The binder, an antibody Fv, covered a largely helical, acidic face of a Vibrio transcriptional regulator, together with part of the loop at its N-terminus.

Target: MNQSILFSDQVTWDDTTEMVEFHAHQSGMLIVCLVSLEKLAQLAYQKEVAKHEAVAIFDSVRFDIEEIAEALIEDESFDEQGKIIIR

Starting Fv: VH: EVQLQQSGAELVRPGALVKLSCKASGFTSDFYKMHWVKQRPEQGLELIGWIWILSGRVIYDPKFQDKASITADTSSNTAYLQLSSLTSEDTAVYYCARSREYALGYWGQGTTLTVSS VL: DIKMTQSPSSMSASLGESVTITCKASRDIYKRLSWYQQKPWKSPKTLIYYADYLADGVPSRFSGSGSGQDYSLTISSLESDDTATYYCLQTFSNPSTFGSGTKLELK

In silico complex, binder last:
């Protein structure tokens, strides 16, 4: 299915979930996406990622993360709150 | 060190079936697409399709939908391309390529398939 | 399917010149456009991703540009090692599609 999925530039740390939050847009819908520090470390080939480096590391692998989120959205792999969780 | 290692060259008869492999090593994540790309002698690159490794979801270019079958074995980090009902049109080099930053960032060395009577 | 129209199909240029290769998509691909170099008997090599990001290890005389439907690869100060075929690829819409390629020869 050819669906236009685009991502906002804004990236923030979410203290509640301890994940990096970013947003996708599909067909006018906002989709909240979260990626864990452990997944960031894997994608960036690092042993670990600290909270204070999380947004910078996200930016260094942003397009890989966006491709992952896109695939999960296309597979309809939303959690109970309608979010995409990458961990 | 990241690497995509493809299976060796194949010489097969028309009408046969062949299964090519691409083993990934040195990568830290299973969240990727593995693409298969065909190149006939002195021709351009054609995407056959790709598999999303984690889910097993496959997308084909329509012109290969009845020719190719793409699968993967996550336990061995290996993707496969099966080609059926081989003809001389299938004589080509076949590449695997792993997604990276919206591109095909990592390429295998290619597998030469020759279909000859 | 998104059609990628790549031009020119072939070209000759001299050492030290700059050349530009173009790809036009049949609709907006939102910079999901990458460029590849392929030498005879070799696997393709990734040059540019996301329209204008230089891949690791690629000389800075290669550059990409564009947005929407129109994208370009520029090679400045051509060297003999740049003799190759160049391809674009869109990865916005499935199936992903390559341009038809541009064969570059140096005089």
């Amino acid at each position: 299915m050819n669906q236009s999925i685009l991502f906002s530039d804004q990236v923030t740390w979410d203290d509640t979930t301890e994940m990096v939050e970013f947003h996708a847009h599909q067909s006018g819908m906002l989709i909240v996406c979260l990626v864990s520090l452990e997944k960031l470390a894997q994608l960036a080939y690092q042993k670990e990622v600290a909270k204070h480096e999380a947004v910078a590391i996200f930016d260094s692998v942003r397009f890989d993360i966006e491709e992952i989120a896109e695939a999960l959205i296309e597979d309809e792999s939303f959690d109970e709150q309608g979010k995409i969780i990458i961990r | 060190e990241v690497q995509l290692q493809q299976s060796g060259a194949e010489l097969v008869r028309p009408g046969a079936l062949v299964k090519l492999s691409c083993k990934a090593s040195g990568f830290t994540s299973d969240f990727y697409k593995m693409h298969w790309v065909k190149q006939r002698p002195e021709q351009g690159l054609e995407l056959i399709g790709w598999i999303w490794i984690l889910s097993g979801r496959v997308i084909y270019d329509p012109k290969f939908q009845d020719k190719a079958s793409i699968t993967a074995d996550t336990s061995s980090n290996t993707a496969y391309l099966q080609l059926s009902s081989l003809t001389s049109e299938d004589t080509a080099v076949y590449y695997c390529a792993r997604s990276r930053e919206y591109a095909l960032g990592y390429w295998g060395q290619g597998t030469t398939l020759t279909v000859s009577s | 399917d998104i059609k990628m129209t790549q031009s020119p199909s072939s070209m000759s240029a001299s050492l030290g010149e700059s050349v530009t290769i173009t790809c036009k998509a049949s609709r907006d691909i939102y910079k999901r456009l990458s460029w590849y170099q392929q030498k005879p008997w070799k696997s393709p090599k990734t040059l540019i991703y996301y329209a204008d990001y230089l891949a690791d290890g690629v000389p800075s005389r290669f550059s990409g540009s564009g947005s929407g439907q129109d994208y370009s690869l520029t090679i400045s100060s051509l060297e003999s090692d740049d003799t190759a075929t160049y391809y674009c690829l869109q990865t916005f819409s499935n199936p992903s599609t390559f341009g038809s390629g541009t064969k570059l020869e140096l005089k």

All structures and effects on binding were computed rather than measured, so they may be mistaken. Numbering runs sequentially along each chain, without an antibody numbering scheme.

In the starting model, the heavy-chain loops lay along the target from F63 to D75, while the light chain met target S4, L6 and F63. Each mutant was built from and compared with the parent, the best design up to that point, and its mutations were kept only if it came out ahead.

Light-chain N94->I was predicted to bind more weakly. The asparagine in CDR-L3 had no stable target contact, and isoleucine only grazed target M1, N2 and Q3. Elsewhere, heavy-chain V2 left target Y45 and heavy-chain Y102 lost its backbone hydrogen bond to target E67, suggesting an indirect cost.

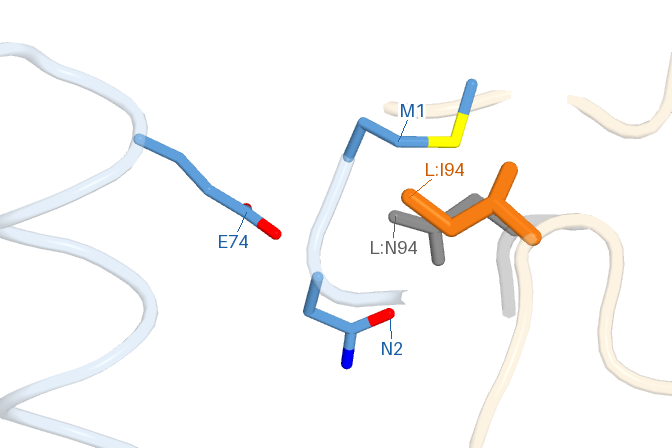
Light-chain N94->I, with the old side chain in gray, the new one in orange, and target M1, N2 and E74 in blue. These views use one predicted model apiece and draw its polar contacts as dashes; only those that persist from model to model count as bonds in the text.

Heavy-chain R57->K came out about level with the parent in the prediction and was not kept. This CDR-H2 arginine had rested against target E74 and formed salt bridges with E74 and D75. Lysine retained only the bridge to E74, so a long, positive side chain was apparently enough.

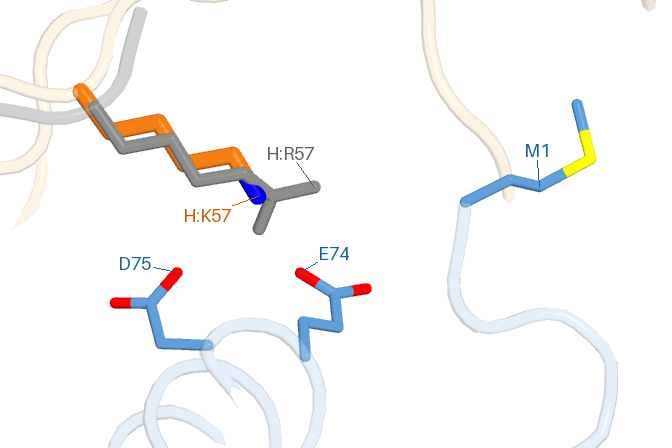
Heavy-chain R57->K with target M1, E74 and D75.

Combining heavy-chain G26->V and T28->Q with light-chain Y50->L was expected to reduce affinity greatly. In the parent's CDR-H1, G26 had skimmed target Y45, while T28 touched target Q42 and Y45 and hydrogen-bonded to the Q42 backbone. Light-chain Y50 had leaned on target F63. The mutant could not be placed reliably, and no single mutation could be blamed.

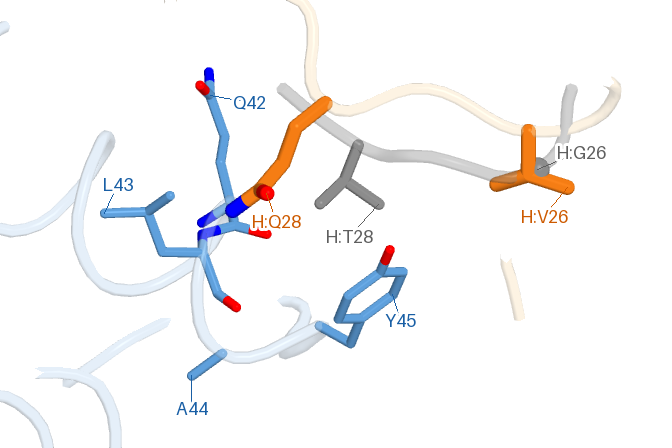
Heavy-chain T28->Q and G26->V, overlaid on the parent's pose, with target Q42, L43, A44 and Y45.

With light-chain Y53->L, the design came out behind in the prediction. The CDR-L2 tyrosine had packed against target F63, which leucine hardly reached. Light-chain Y49 also lost F63, and the backbone bond from heavy-chain Y102 to target E67 disappeared. A broad aromatic ring probably enclosed the phenylalanine better than a branched aliphatic group.

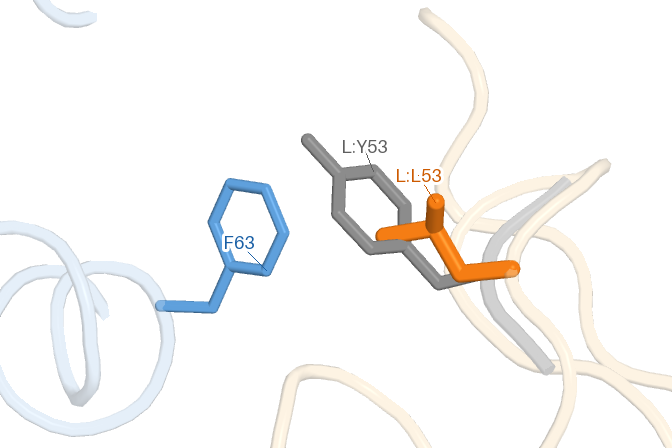
Light-chain Y53->L with target F63.

A mutant carrying heavy-chain Y102->H and light-chain Y30->W and F92->W was predicted to bind far more weakly. In CDR-H3, Y102 had lain against target F63, E66 and E67 and hydrogen-bonded to E66. Light-chain Y30 and F92 had met target L6 and S4, respectively. Histidine's shorter reach or the bulk of tryptophan may have hurt, but no trustworthy model of the complex emerged.

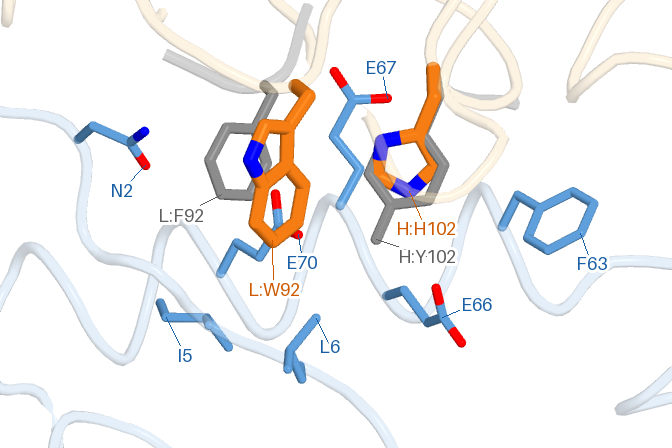
Heavy-chain Y102->H and light-chain F92->W with target residues including L6, F63, E66 and E67.

Heavy-chain R57->N was expected to reduce affinity. Asparagine offered a hydrogen bond to target D75 in place of arginine's salt bridges to E74 and D75, probably a poor exchange on so acidic a patch. Light-chain F92 also traded its contact with target S4 for a backbone hydrogen bond to N2.

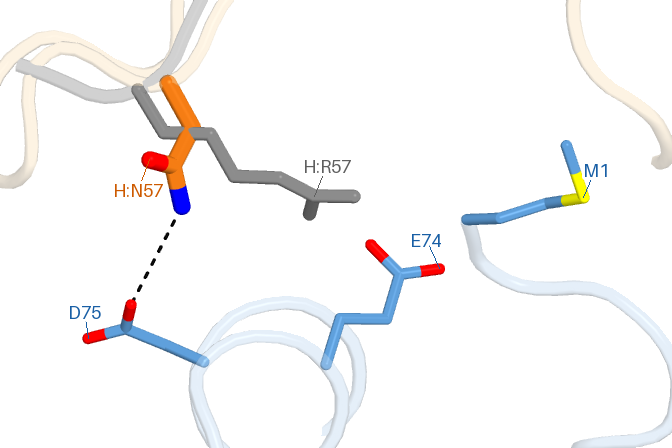
Heavy-chain R57->N with target M1, E74 and D75.

At the same position, heavy-chain R57->D fell far behind in the prediction. The model gave no dependable placement. Aspartate would have put a negative charge where arginine had paired with target E74 and D75, making repulsion a likely cause.

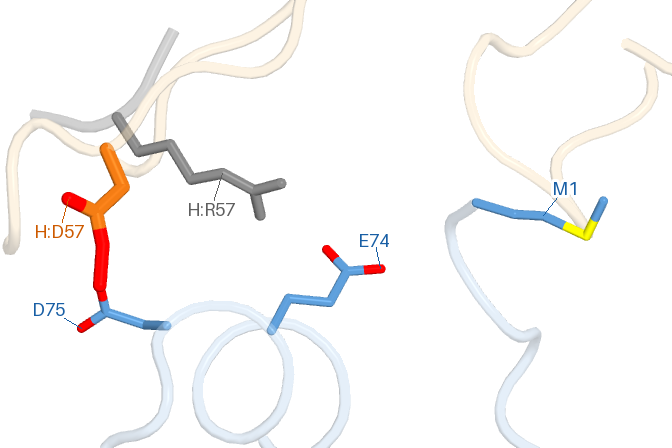
Heavy-chain R57->D with target M1, E74 and D75.

For heavy-chain R57->G, the prediction was weaker binding. Glycine, lacking a side chain, replaced none of arginine's contacts with target E74 and D75. Heavy-chain V2 and E101 also lost their packing against target Y45 and V61, respectively. Removing the charge appeared less costly than reversing it.

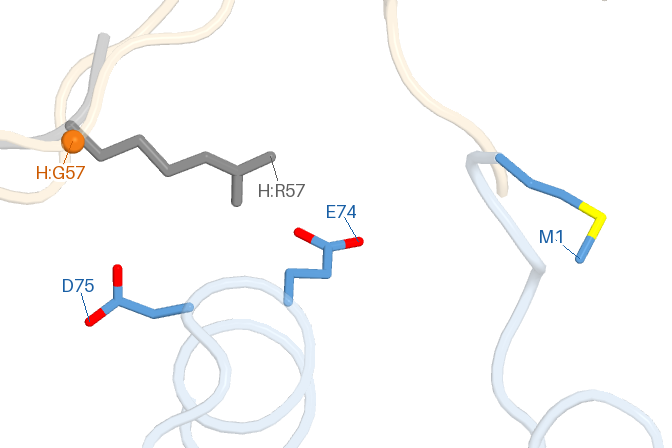
Heavy-chain R57->G with target M1, E74 and D75.

Heavy-chain F31->S left predicted affinity essentially unchanged, and the parent stayed. The CDR-H1 phenylalanine had touched target K39, I68 and I86. Serine still met I68 and hydrogen-bonded to K39, which may have offset the lost nonpolar surface.

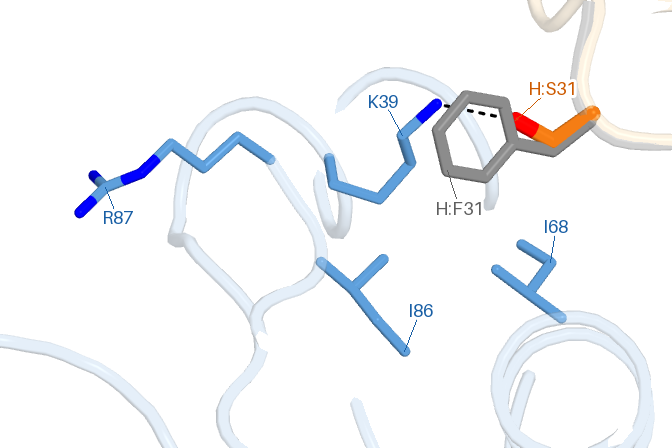
Heavy-chain F31->S with target K39, I68, I86 and R87.

A large drop in affinity was expected from heavy-chain S99->H. The CDR-H3 serine had only brushed target E67, whereas histidine packed against it and formed a hydrogen bond. However, the salt bridge from heavy-chain K33 moved from target E67 to E70, heavy-chain V2 left target Y45, and heavy-chain T28 lost its bond to the target Q42 backbone. The larger ring may have crowded the site, though these contacts did not explain the size of the loss.

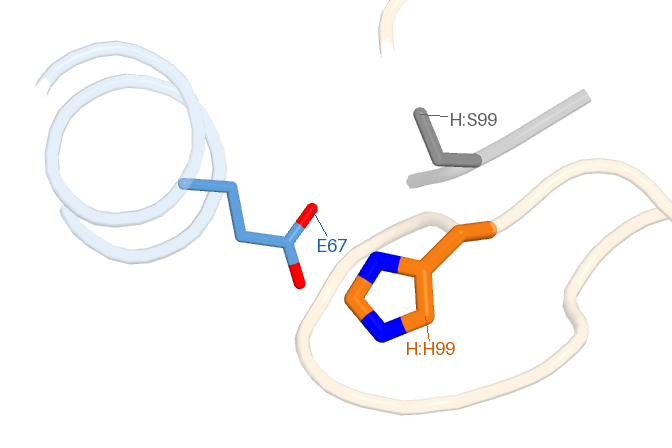
Heavy-chain S99->H with target E67.

Heavy-chain G26->F, together with light-chain R32->H and Y53->G, came out far behind in the prediction. Heavy-chain G26 had been at the edge of target Y45, and light-chain R32 had lightly touched target I5, L6, F7 and E66. Removing the light-chain Y53 ring from target F63 plausibly contributed, but the mutant's placement was uncertain and the effects could not be separated.

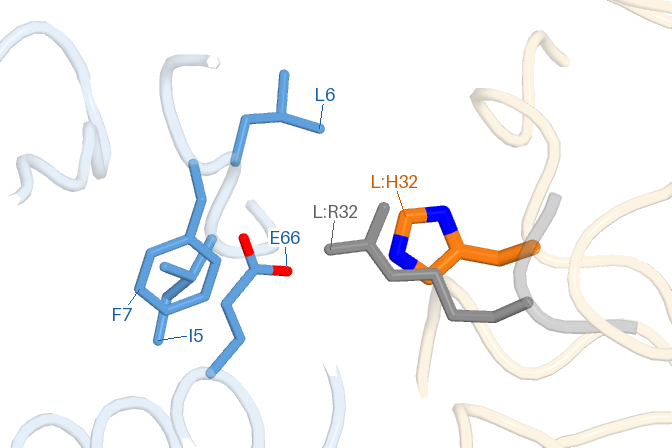
Light-chain R32->H with target I5, L6, F7 and E66.

Heavy-chain E101->T was expected to enhance affinity, and this mutant became the parent. The CDR-H3 glutamate had contacted target V61, F63 and D64, holding its negative charge close to that of D64. Neutral threonine presumably relieved the repulsion, while still touching F63 and making backbone hydrogen bonds to D64 and E67. Heavy-chain K33 gained salt bridges with target E70 and E74 and contact with A71. In exchange, heavy-chain V2 and T28 left target Y45, and T28 lost its bond to target Q42.

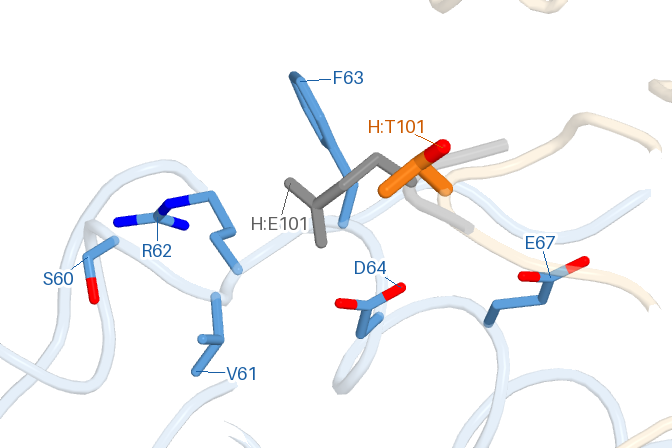
Heavy-chain E101->T with target residues including V61, F63, D64 and E67.

On this parent, heavy-chain R57->K again made no clear difference to predicted binding and was set aside. Arginine now lay against target E74 and D75 and hydrogen-bonded to the E74 backbone. Lysine preserved the E74 contacts but not the one with D75, while light-chain S93 and N94 gained hydrogen bonds to target N2.

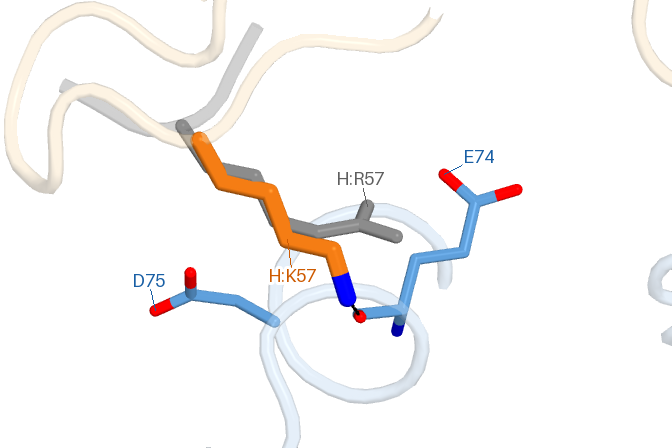
Heavy-chain R57->K with target E74 and D75.

Much weaker binding was predicted for heavy-chain R57->F, R100->Y and Y102->N together. No reliable complex was obtained. The mutations removed the positive charge beside target E74 and D75, the salt bridge from heavy-chain R100 to target D64, and the ring against target F63 and E66. Any of these losses could have mattered.

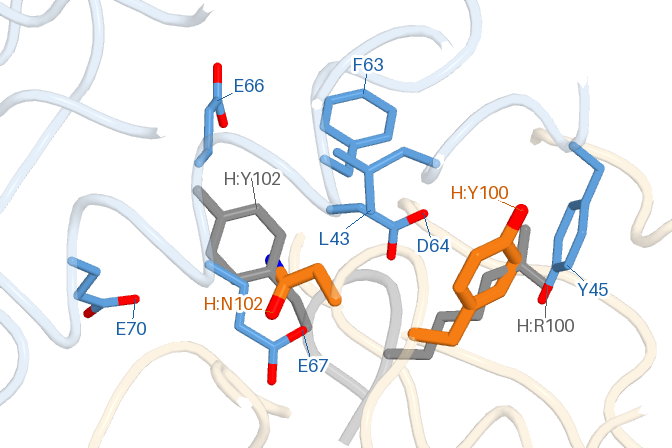
Heavy-chain Y102->N and R100->Y with target residues including F63, D64, E66 and E67.

The mutant with heavy-chain F31->L, I53->P and R57->K was predicted to bind more tightly and became the parent. Leucine kept contact with target I68 but gave up I86, and lysine lay against target E74 and D75 without arginine's bond to the E74 backbone. Neither isoleucine nor proline made a stable target contact, though proline may have stiffened CDR-H2. Heavy-chain F27, Y32 and Y102 gained packing against target Y45, D64 and E67, respectively. R57->K alone had been neutral, but the gain could not be assigned to any one mutation.

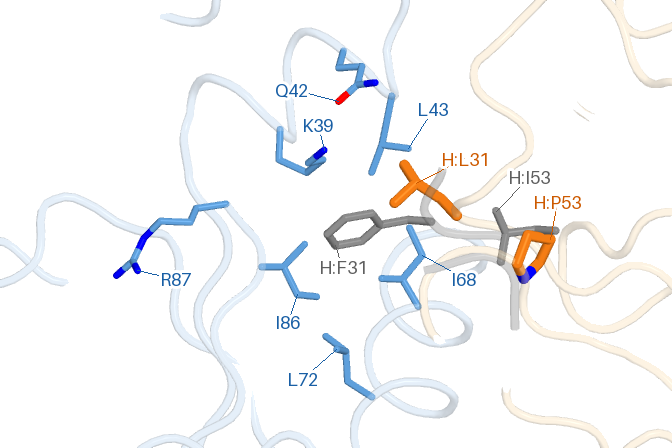
Heavy-chain F31->L and I53->P with target residues including K39, I68, L72 and I86.

Heavy-chain Y32->H came out behind in the prediction and was not kept. Both rings at this CDR-H1 position touched target D64, so the local contact did not explain the result. Farther away, heavy-chain K33 lost its packing against target A71, as did heavy-chain W50 against target E74, suggesting a shift in how the Fv sat.

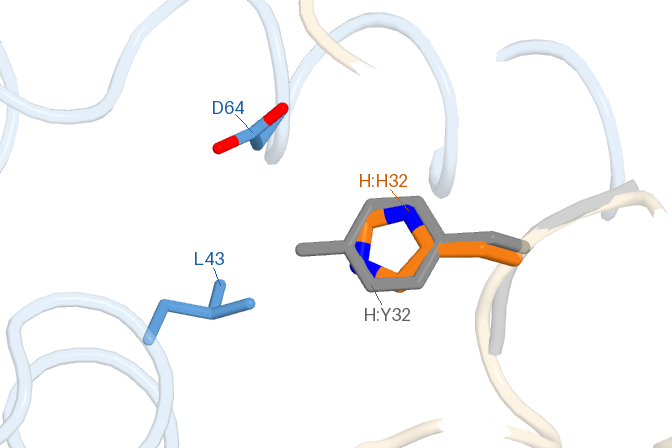
Heavy-chain Y32->H with target L43 and D64.

The best design overall carried heavy-chain F31->L, I53->P, R57->K and E101->T, with the light chain unchanged. It was predicted to bind far more tightly than the starting Fv, and its interface was modelled with confidence.

Final Fv: VH: EVQLQQSGAELVRPGALVKLSCKASGFTSDLYKMHWVKQRPEQGLELIGWIWPLSGKVIYDPKFQDKASITADTSSNTAYLQLSSLTSEDTAVYYCARSRTYALGYWGQGTTLTVSS VL: DIKMTQSPSSMSASLGESVTITCKASRDIYKRLSWYQQKPWKSPKTLIYYADYLADGVPSRFSGSGSGQDYSLTISSLESDDTATYYCLQTFSNPSTFGSGTKLELK

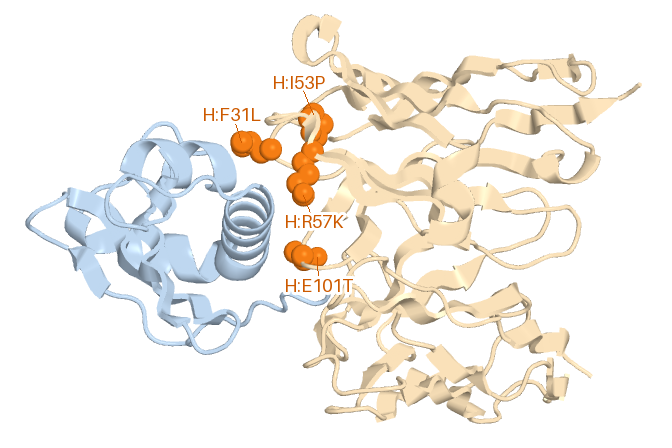
The whole final complex, with the target in pale blue, the binder in pale orange, and side chains that differ from the start as orange spheres.

Overall, the predictions favored a binder that complemented the target's acidic helix. Heavy-chain position 57 did best with arginine or lysine beside target E74 and D75, and heavy-chain position 101 did better with neutral threonine than with glutamate beside target D64. In the final model, heavy-chain K33 and R100 supplied salt bridges to target E74 and D64, respectively.

Aromatic side chains carried much of the remaining interface. Light-chain Y49, Y50 and Y53 and heavy-chain Y102 surrounded target F63, although only Y53 was tested alone, and heavy-chain W52 covered target A71, L72 and D75. The predictions preferred tyrosine to histidine at heavy-chain position 32, whereas heavy-chain position 31 tolerated smaller side chains against target I68. They disfavored negative charge facing the target's carboxylates, loss of aromatic packing around target F63, a bulky histidine at heavy-chain position 99, and isoleucine in place of polar light-chain N94.